The target is a NUDIX domain-containing protein from Planctomycetota.

Target sequence: MPSRAPKKIECIARGLAVRDGRVLLCRNIEHDLAYLPGGHVDPGETAAEALAREFTEECGLSVRVGAFLLANEHIFTQQGKPRHEWNVVFHVEHSGGAWPETVTSLESDLAFEWCEVAVLPEANFVPAPLLAWLLAGGPDAISEPADAWVSHREPD

Starting minibinder: MDEKFVEKAIEAIREKAKRKGIELSEDEARELFYIAYDILSKAYEKEAEFYGEENAAEQVMQDINVGAQAAVGAYQYRRRKRENQ

Predicted starting complex, target first:
Amino acid sequence: MPSRAPKKIECIARGLAVRDGRVLLCRNIEHDLAYLPGGHVDPGETAAEALAREFTEECGLSVRVGAFLLANEHIFTQQGKPRHEWNVVFHVEHSGGAWPETVTSLESDLAFEWCEVAVLPEANFVPAPLLAWLLAGGPDAISEPADAWVSHREPD
Amino acid sequence: MDEKFVEKAIEAIREKAKRKGIELSEDEARELFYIAYDILSKAYEKEAEFYGEENAAEQVMQDINVGAQAAVGAYQYRRRKRENQ
């Protein structure tokens, strides 16, 4: 199949929320895929603004966006369409203090759950570079600037 | 799988582990490489199921830094799993 180059680079903001040693996951119910909550950065907003907006829209939570942690650049094909994404990950804190034990989804196709890092390989967590990062210690895994930007692409 | 890549990955795993205070033999790093490969391949295969594409294993091996991070993560995962919940 002749492949086409992606028409654009998409920036996706992702949040790392931690409660009692557990990480908050967003789960697509239909496909059973888990990932860090977040979404696309729209033109005219910062990545932090996008991340805060997505938390409100998806689960009704107000967050303060903190430090940049990692960027994952992914060039792949989704359902026949070429994609080029920059997934930028930030630490997030709940504006209301302690995180709620249960995070209720406001979108019928999504669920949210707290997950121990050690269980992530069995939770269908994606993408693989972020899984590797979390297993290696997450924020503590980055010892050099070169470790903070991870690129991978689907082979031709 | 490219043998030259595997050899470089094993070396990177030992170096990455050493920076975290973990001394690995070559055999231990080799074992961790395949454990990390299995874990990440399953993650990429799940993504491929959703996206309808293949080549998960090749994506894992594309960046030696990603491979090394994955192997250190696999080591810590196996330790925590054995040390109980």
């Amino acid at each position: 199949m002749p492949s086409r180059a992606p028409k654009k680079i998409e920036c996706i903001a992702r949040g790392l929320a931690v409660r009692d040693g557990r990480v908050l996951l967003c789960r697509n119910i239909e496909h059973d895929l888990a990932y860090l909550p977040g979404g696309h950065v729209d033109p005219g907003e910062t990545a932090a603004e996008a991340l805060a907006r997505e938390f409100t829209e998806e689960c009704g939570l107000s967050v303060r966006v903190g430090a940049f942690l990692l960027a994952n650049e992914h060039i792949f094909t989704q359902q026949g369409k070429p994609r080029h994404e920059w997934n930028v990950v930030f630490h997030v804190e709940h504006s209301g203090g302690a995180w709620p034990e249960t995070v209720t989804s406001l979108e019928s196709d999504l669920a949210f759950e707290w997950c121990e890092v050690a269980v992530l390989p069995e939770a269908n967590f994606v993408p693989a570079p972020l899984l590797a990062w979390l297993l290696a210690g997450g924020p503590d895994a980055i010892s050099e600037p070169a470790d903070a930007w991870v690129s991978h692409r689907e082979p031709d | 799988m490219d043998e030259k890549f595997v050899e470089k990955a094993i070396e990177a795993i030992r170096e990455k582990a050493k920076r975290k205070g973990i001394e690995l033999s070559e055999d231990e790093a080799r074992e961790l490489f395949y454990i990390a490969y299995d874990i990440l391949s399953k993650a990429y295969e799940k993504e491929a199921e959703f996206y309808g594409e293949e080549n998960a294993a090749e994506q894992v091996m594309q960046d030696i830094n990603v491979g090394a991070q994955a192997a250190v993560g696999a080591y810590q995962y196996r330790r925590r799993k054995r040390e109980n919940q």

Every structure here is computed, and every change in binding is a model's judgment of the interface rather than a measurement.

## Step 1: Positions 19, 39 and 51

We begin with R19L+I39V+Y51Q, which is predicted to bind worse than the start. The binder's R19 forms a salt bridge with target E144, I39 leans on target P121, and Y51 lies against target F76 and Q78. The mutations remove a charge and shrink two nonpolar surfaces. Any could matter, but the variant has no reliable pose to inspect, and we keep the start.

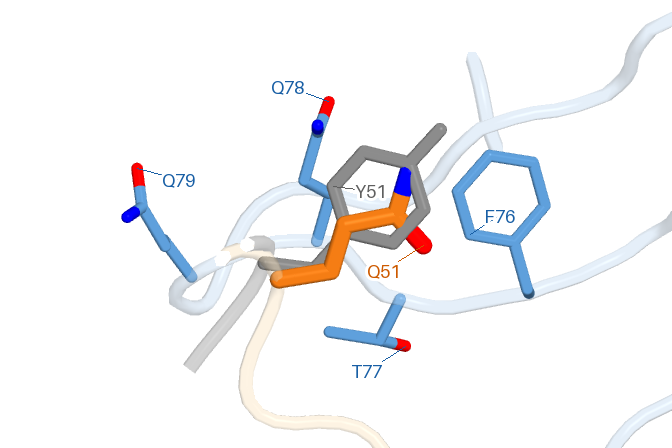
Y51Q beside target F76, Q78 and Q79, with the old side chain gray, the new one orange and target residues blue. Here and below, any dashes link polar atoms that lie close in one sampled model; some don't hold up in repeat predictions, and the text doesn't count them.

## Step 2: Helices 3 and 4

Q62Y+V66R+Q76M also underperforms in silico and is dropped. Binder Q62 hydrogen-bonds to the backbone of target R153, while V66 grazes target A132 and V150, and Q76 grazes target L135 and A136. Tyrosine and arginine may be too bulky here, though without a dependable pose that is a guess.

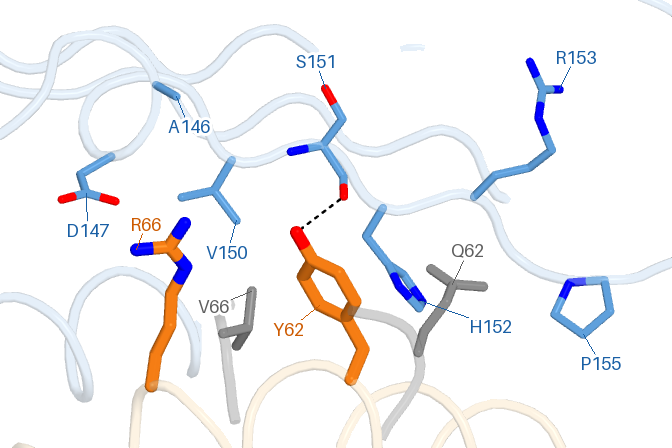
V66R and Q62Y near target V150, H152 and R153.

## Step 3: Position 40

With L40Y alone, predicted binding is reduced, so leucine stays. It sits on the binder's helix 2, against target A128. The variant cannot be placed with confidence, and we might infer that a large, polar-tipped ring fits poorly against this helix of the target.

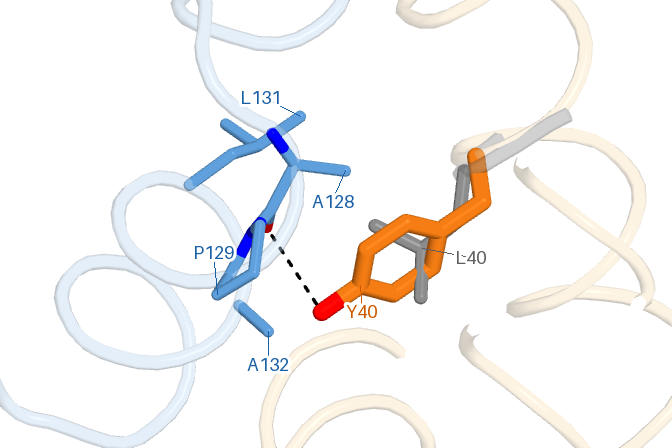
L40Y beside target A128, P129, L131 and A132.

## Step 4: Positions 16, 54 and 66

K16F+E54M+V66S is expected to be a stronger binder and becomes the running best. On helix 1, F16 trades lysine's salt bridge with target D147 for packing against A141 and D147, and binder R19 takes over the bridge. S66 offers a hydroxyl that valine lacks and hydrogen-bonds to target H152, which binder Y44 releases. In a loop, position 54 goes from brushing target E154 to no lasting contact. The credit belongs to the set.

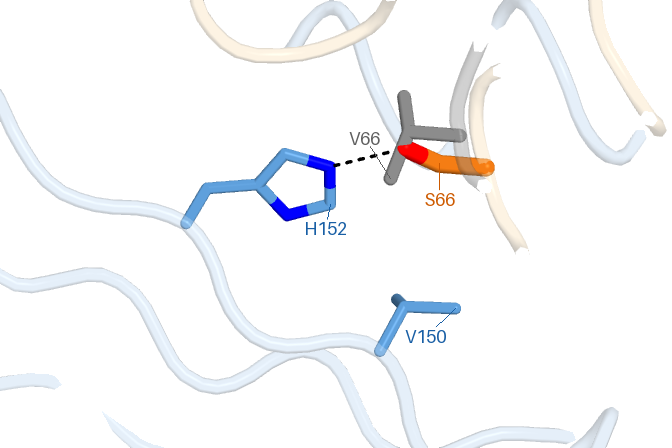
V66S with target V150 and H152.

## Step 5: Positions 19, 20 and 63

Predicted binding falls with R19K+K20R+D63N, and we leave it behind. Binder R19 engages target S143, E144 and D147, whereas lysine, with fewer hydrogen-bond donors, only skims E144. R20 keeps lysine's bonds to the target backbone at A136 and D140, and loop position 63 still touches lightly near target H152. The pose also shifts, making blame hard to assign.

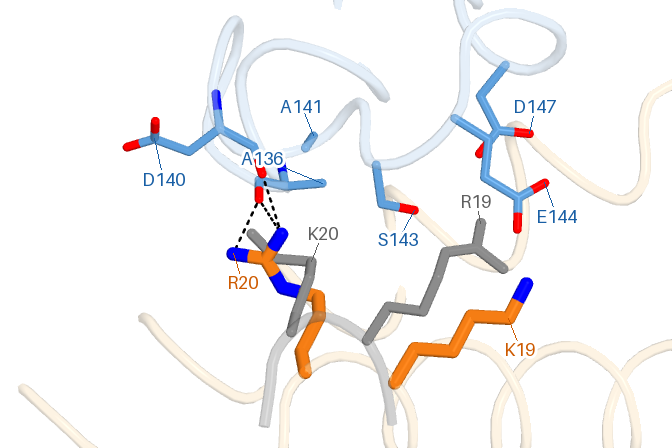
K20R and R19K near target A136, D140, S143, E144 and D147.

## Step 6: Positions 16, 20 and 62

F16L+K20R+Q62A is predicted to bind far worse and is discarded. Binder Q62 has no stable contact to lose by now, and R20 has just shown it can reach the target backbone. Suspicion falls on removing the F16 ring from target A141 and D147, but no trustworthy pose confirms it.

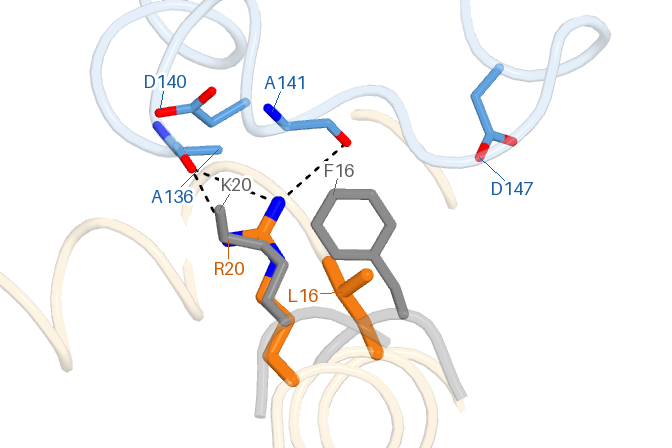
K20R and F16L near target A136, D140, A141 and D147.

## Step 7: Positions 76 and 80

Q76L+R80Y outperforms the running best in silico and replaces it. Curiously, both helix 4 positions lose contact: 76 loosens from target A136, and 80 leaves target A118. The binder shifts, bringing F16 onto target A136, and L40 and A43 onto target A128. That reseating may help, but the same contacts appear in step 5, so they cannot be the whole explanation.

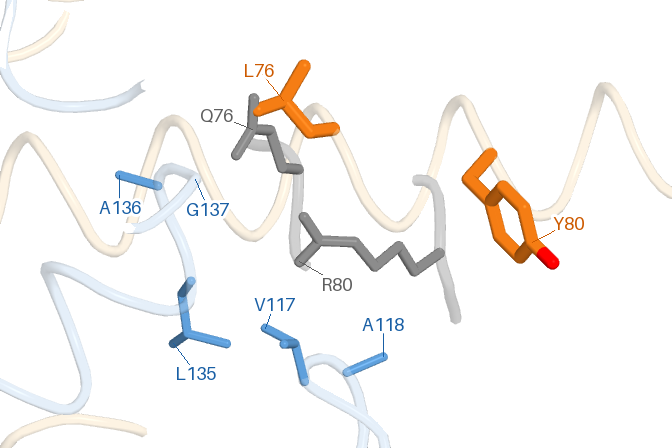
Q76L and R80Y near target A118, L135 and A136.

## Step 8: Position 59

Q59H leaves predicted binding essentially unchanged. On the binder's helix 3, glutamine brushes target H74 and the stretch from H152 to P155, while histidine settles against R153 and E154. Closer contact alone seems to buy little, and glutamine stays.

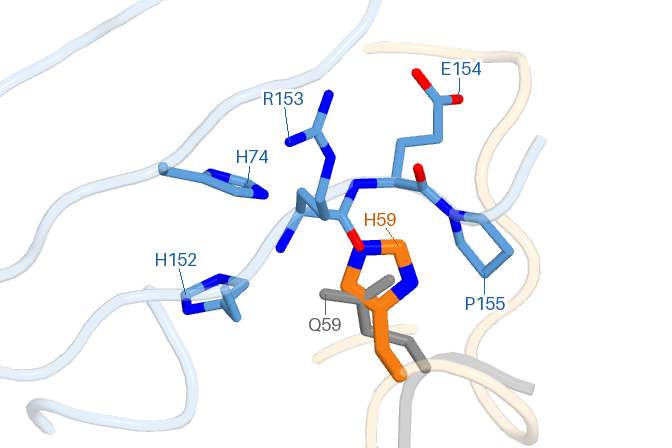
Q59H among target H74, R153, E154 and P155.

## Step 9: Positions 16 and 47

For F16W+E47I, predicted binding is sharply reduced, and neither mutation is kept. Binder E47 lies along target V126 and P127 and hydrogen-bonds to the backbone of A128, which isoleucine's side chain cannot do. Tryptophan may also crowd target A136, where F16 rests. No credible pose emerges to separate these ideas.

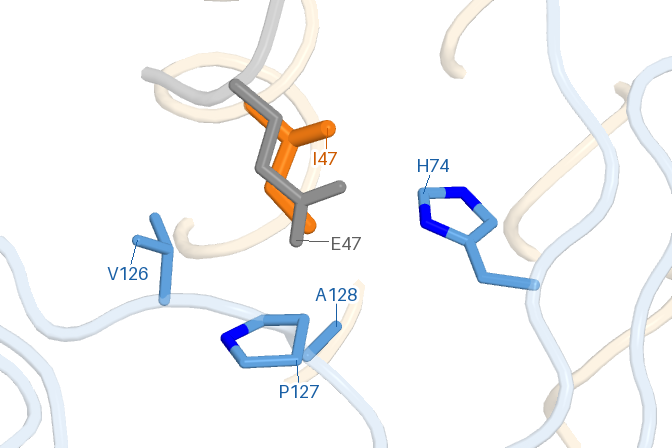
E47I beside target V126, P127 and A128.

## Step 10: Positions 46 and 50

K46V+F50Y is expected to be a much weaker binder, so we move on without it. Binder K46 reaches across target L33 and N124 and hydrogen-bonds to the backbone of H31. Valine has neither the length nor the amine. Tyrosine adds a hydroxyl where F50 meets target H31 and L33. Either could hurt, and the variant's placement is uncertain.

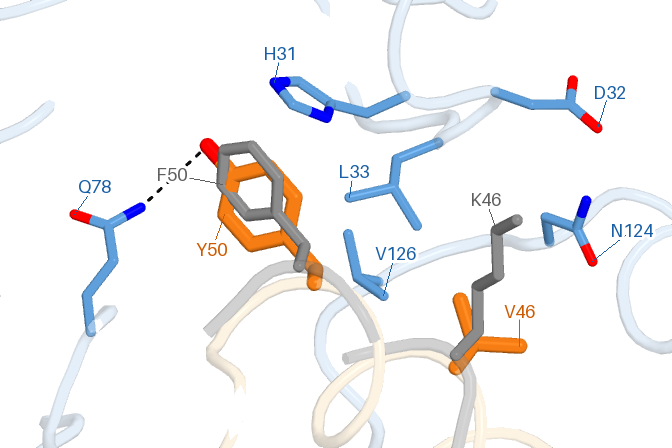
K46V and F50Y near target H31, L33 and N124.

## Step 11: Positions 39, 46 and 69

I39V+K46V+Q69M underperforms badly in silico and is set aside, again without a convincing pose. Binder I39 covers a nonpolar patch of target P121, L131 and L135, and Q69 lies against target A132, W133 and A136. Both valine mutations have appeared in weaker predictions before, hinting that helix 2 needs its reach, though neither is tested alone.

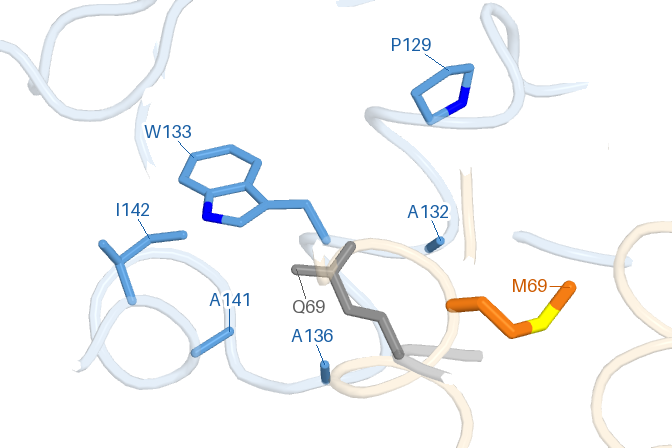
Q69M, with the variant laid onto the earlier design's pose, near target A132, W133 and A136.

## Step 12: Position 63

D63Q by itself is predicted to bind far worse, so aspartate remains. In this binder loop, aspartate just brushes target P129 and H152. Glutamine presses closer to H152, while binder Q62 loses target P155 and Y51 gains target L33. These modest changes do not explain so large a drop.

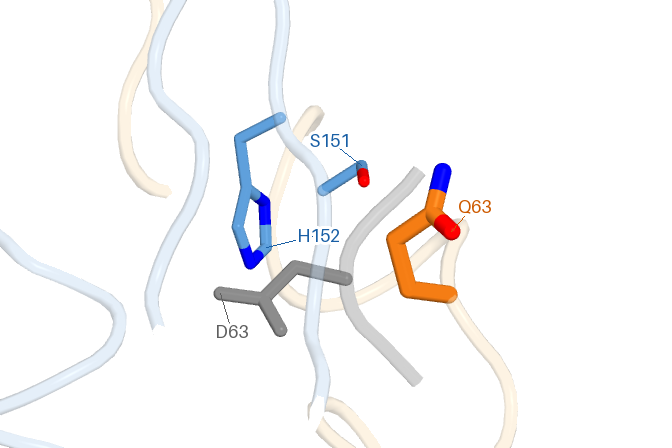
D63Q near target S151 and H152, with the old binder laid onto the new pose.

## Step 13: Position 50

Predicted binding is improved by F50V, our new running best. Valine keeps phenylalanine's contacts with target H31 and L33, and the neighboring binder Y51 now reaches L33 too. Perhaps the smaller side chain makes room, although Y51 gains that contact in step 12 as well. Here the benefit does trace to one mutation.

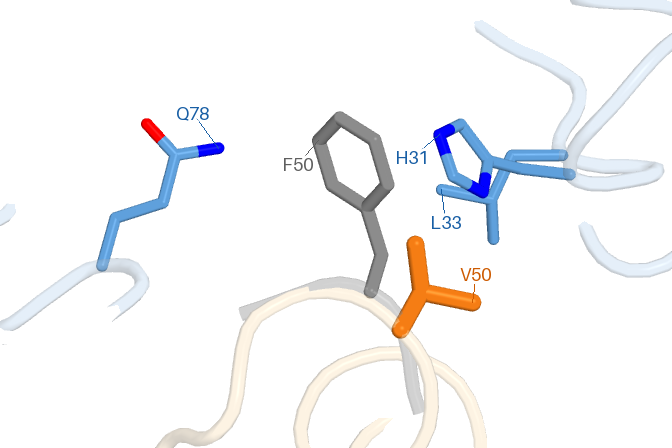
F50V beside target H31, L33 and Q78.

## Step 14: Positions 20, 43 and 72

K20R+A43T+V72I is a far weaker binder in the prediction and goes no further. Position 20 moves its backbone hydrogen bond from target D140 to A136, and position 43 moves from target A128 to L131. Position 72 has no persistent target contact either way. Despite gains elsewhere, binder F16, E47 and A70 lose their hold on target A136, P127 and A132, respectively, suggesting a less favorable seating.

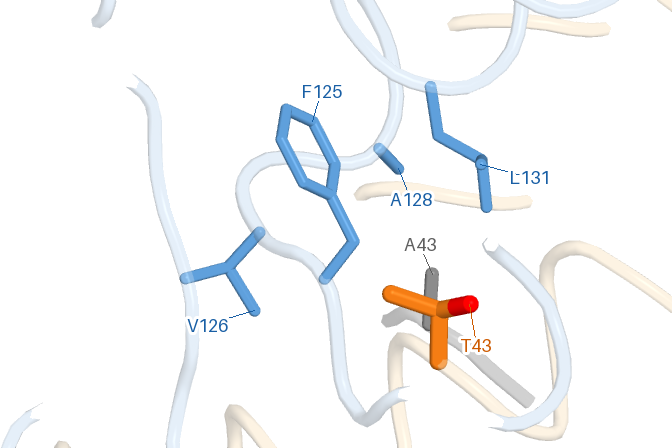
A43T near target V126, A128 and L131.

## Step 15: Positions 19 and 20

R19K+K20R performs about the same in silico, and the running best stands. Binder K19 gives up arginine's bonds to target S143 and D147, and R20 bonds to the backbone of target A136 instead of D140. So this pair is tolerated, which casts suspicion on D63N in step 5, though the surrounding design differs.

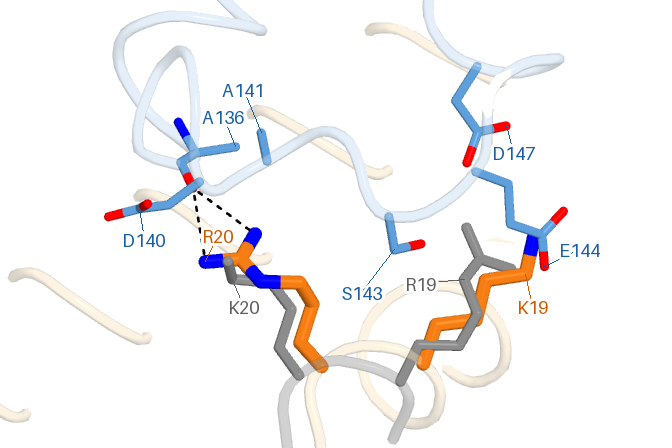
K20R and R19K near target A136, D140, S143 and D147.

## Step 16: Positions 43, 59 and 62

A43T+Q59M+Q62A is predicted to bind better and is carried forward. Binder T43 keeps alanine's contact with target A128 and extends to V126 and L131. Flexible, nonpolar M59 lies against target H74 and E154, which glutamine only brushed, while position 62 remains lightly in touch with target R153 and P155. A43T and Q62A each appeared in much weaker predictions, so their company evidently matters, and none of the three gets sole credit.

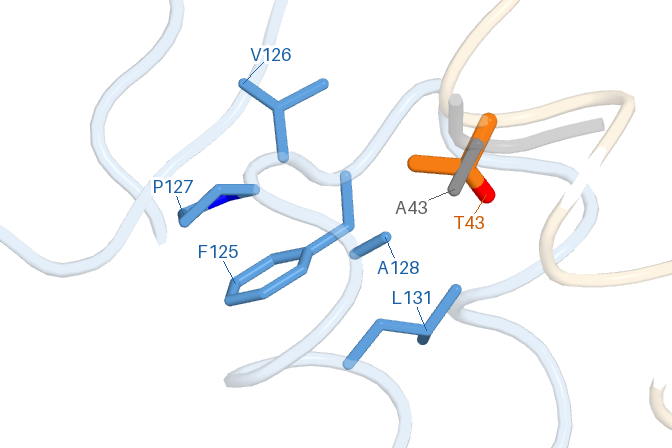
A43T against target V126, A128 and L131.

That makes this the best design overall. It carries K16F+A43T+F50V+E54M+Q59M+Q62A+V66S+Q76L+R80Y, has a confidently modelled interface, and is predicted to bind far better than the start.

Final sequence: MDEKFVEKAIEAIREFAKRKGIELSEDEARELFYIAYDILSKTYEKEAEVYGEMNAAEMVMADINSGAQAAVGAYLYRRYKRENQ

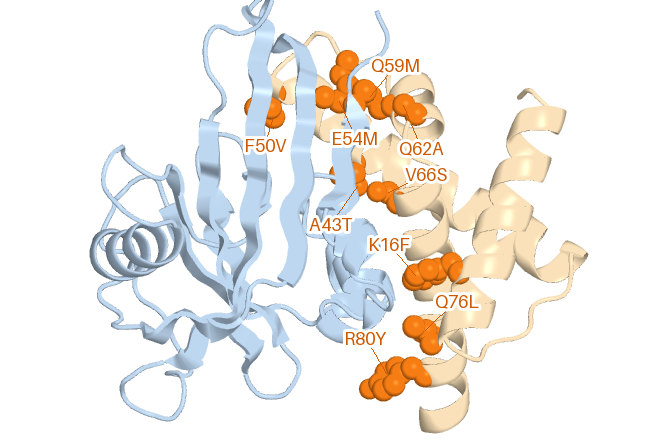
The final complex, with the target pale blue, the binder pale orange and side chains that differ from the start as orange spheres.

So what does this target want? The predictions favor a binder whose helix 2 covers the largely nonpolar surface from target P121 to L131, using I39, leucine rather than tyrosine at 40, a small residue at 43, Y44, and long, charged K46 and E47. By target H31 and L33, they favor compact valine at binder position 50, next to Y51, whose backbone bonds to target Q79.

Around that core, binder F16, Q69 and A70 rest on the target helix bearing A132 and A136, a basic residue at 20 bonds to the target backbone, and M59 meets target H74 and E154.

The clearest things to avoid in the binder are tyrosine at 40 and glutamine at 63. Valine at 39 or 46, isoleucine at 47 and replacements for F16 are also suspect, but only from combined mutations. And extra contacts alone are no guarantee of better predicted binding.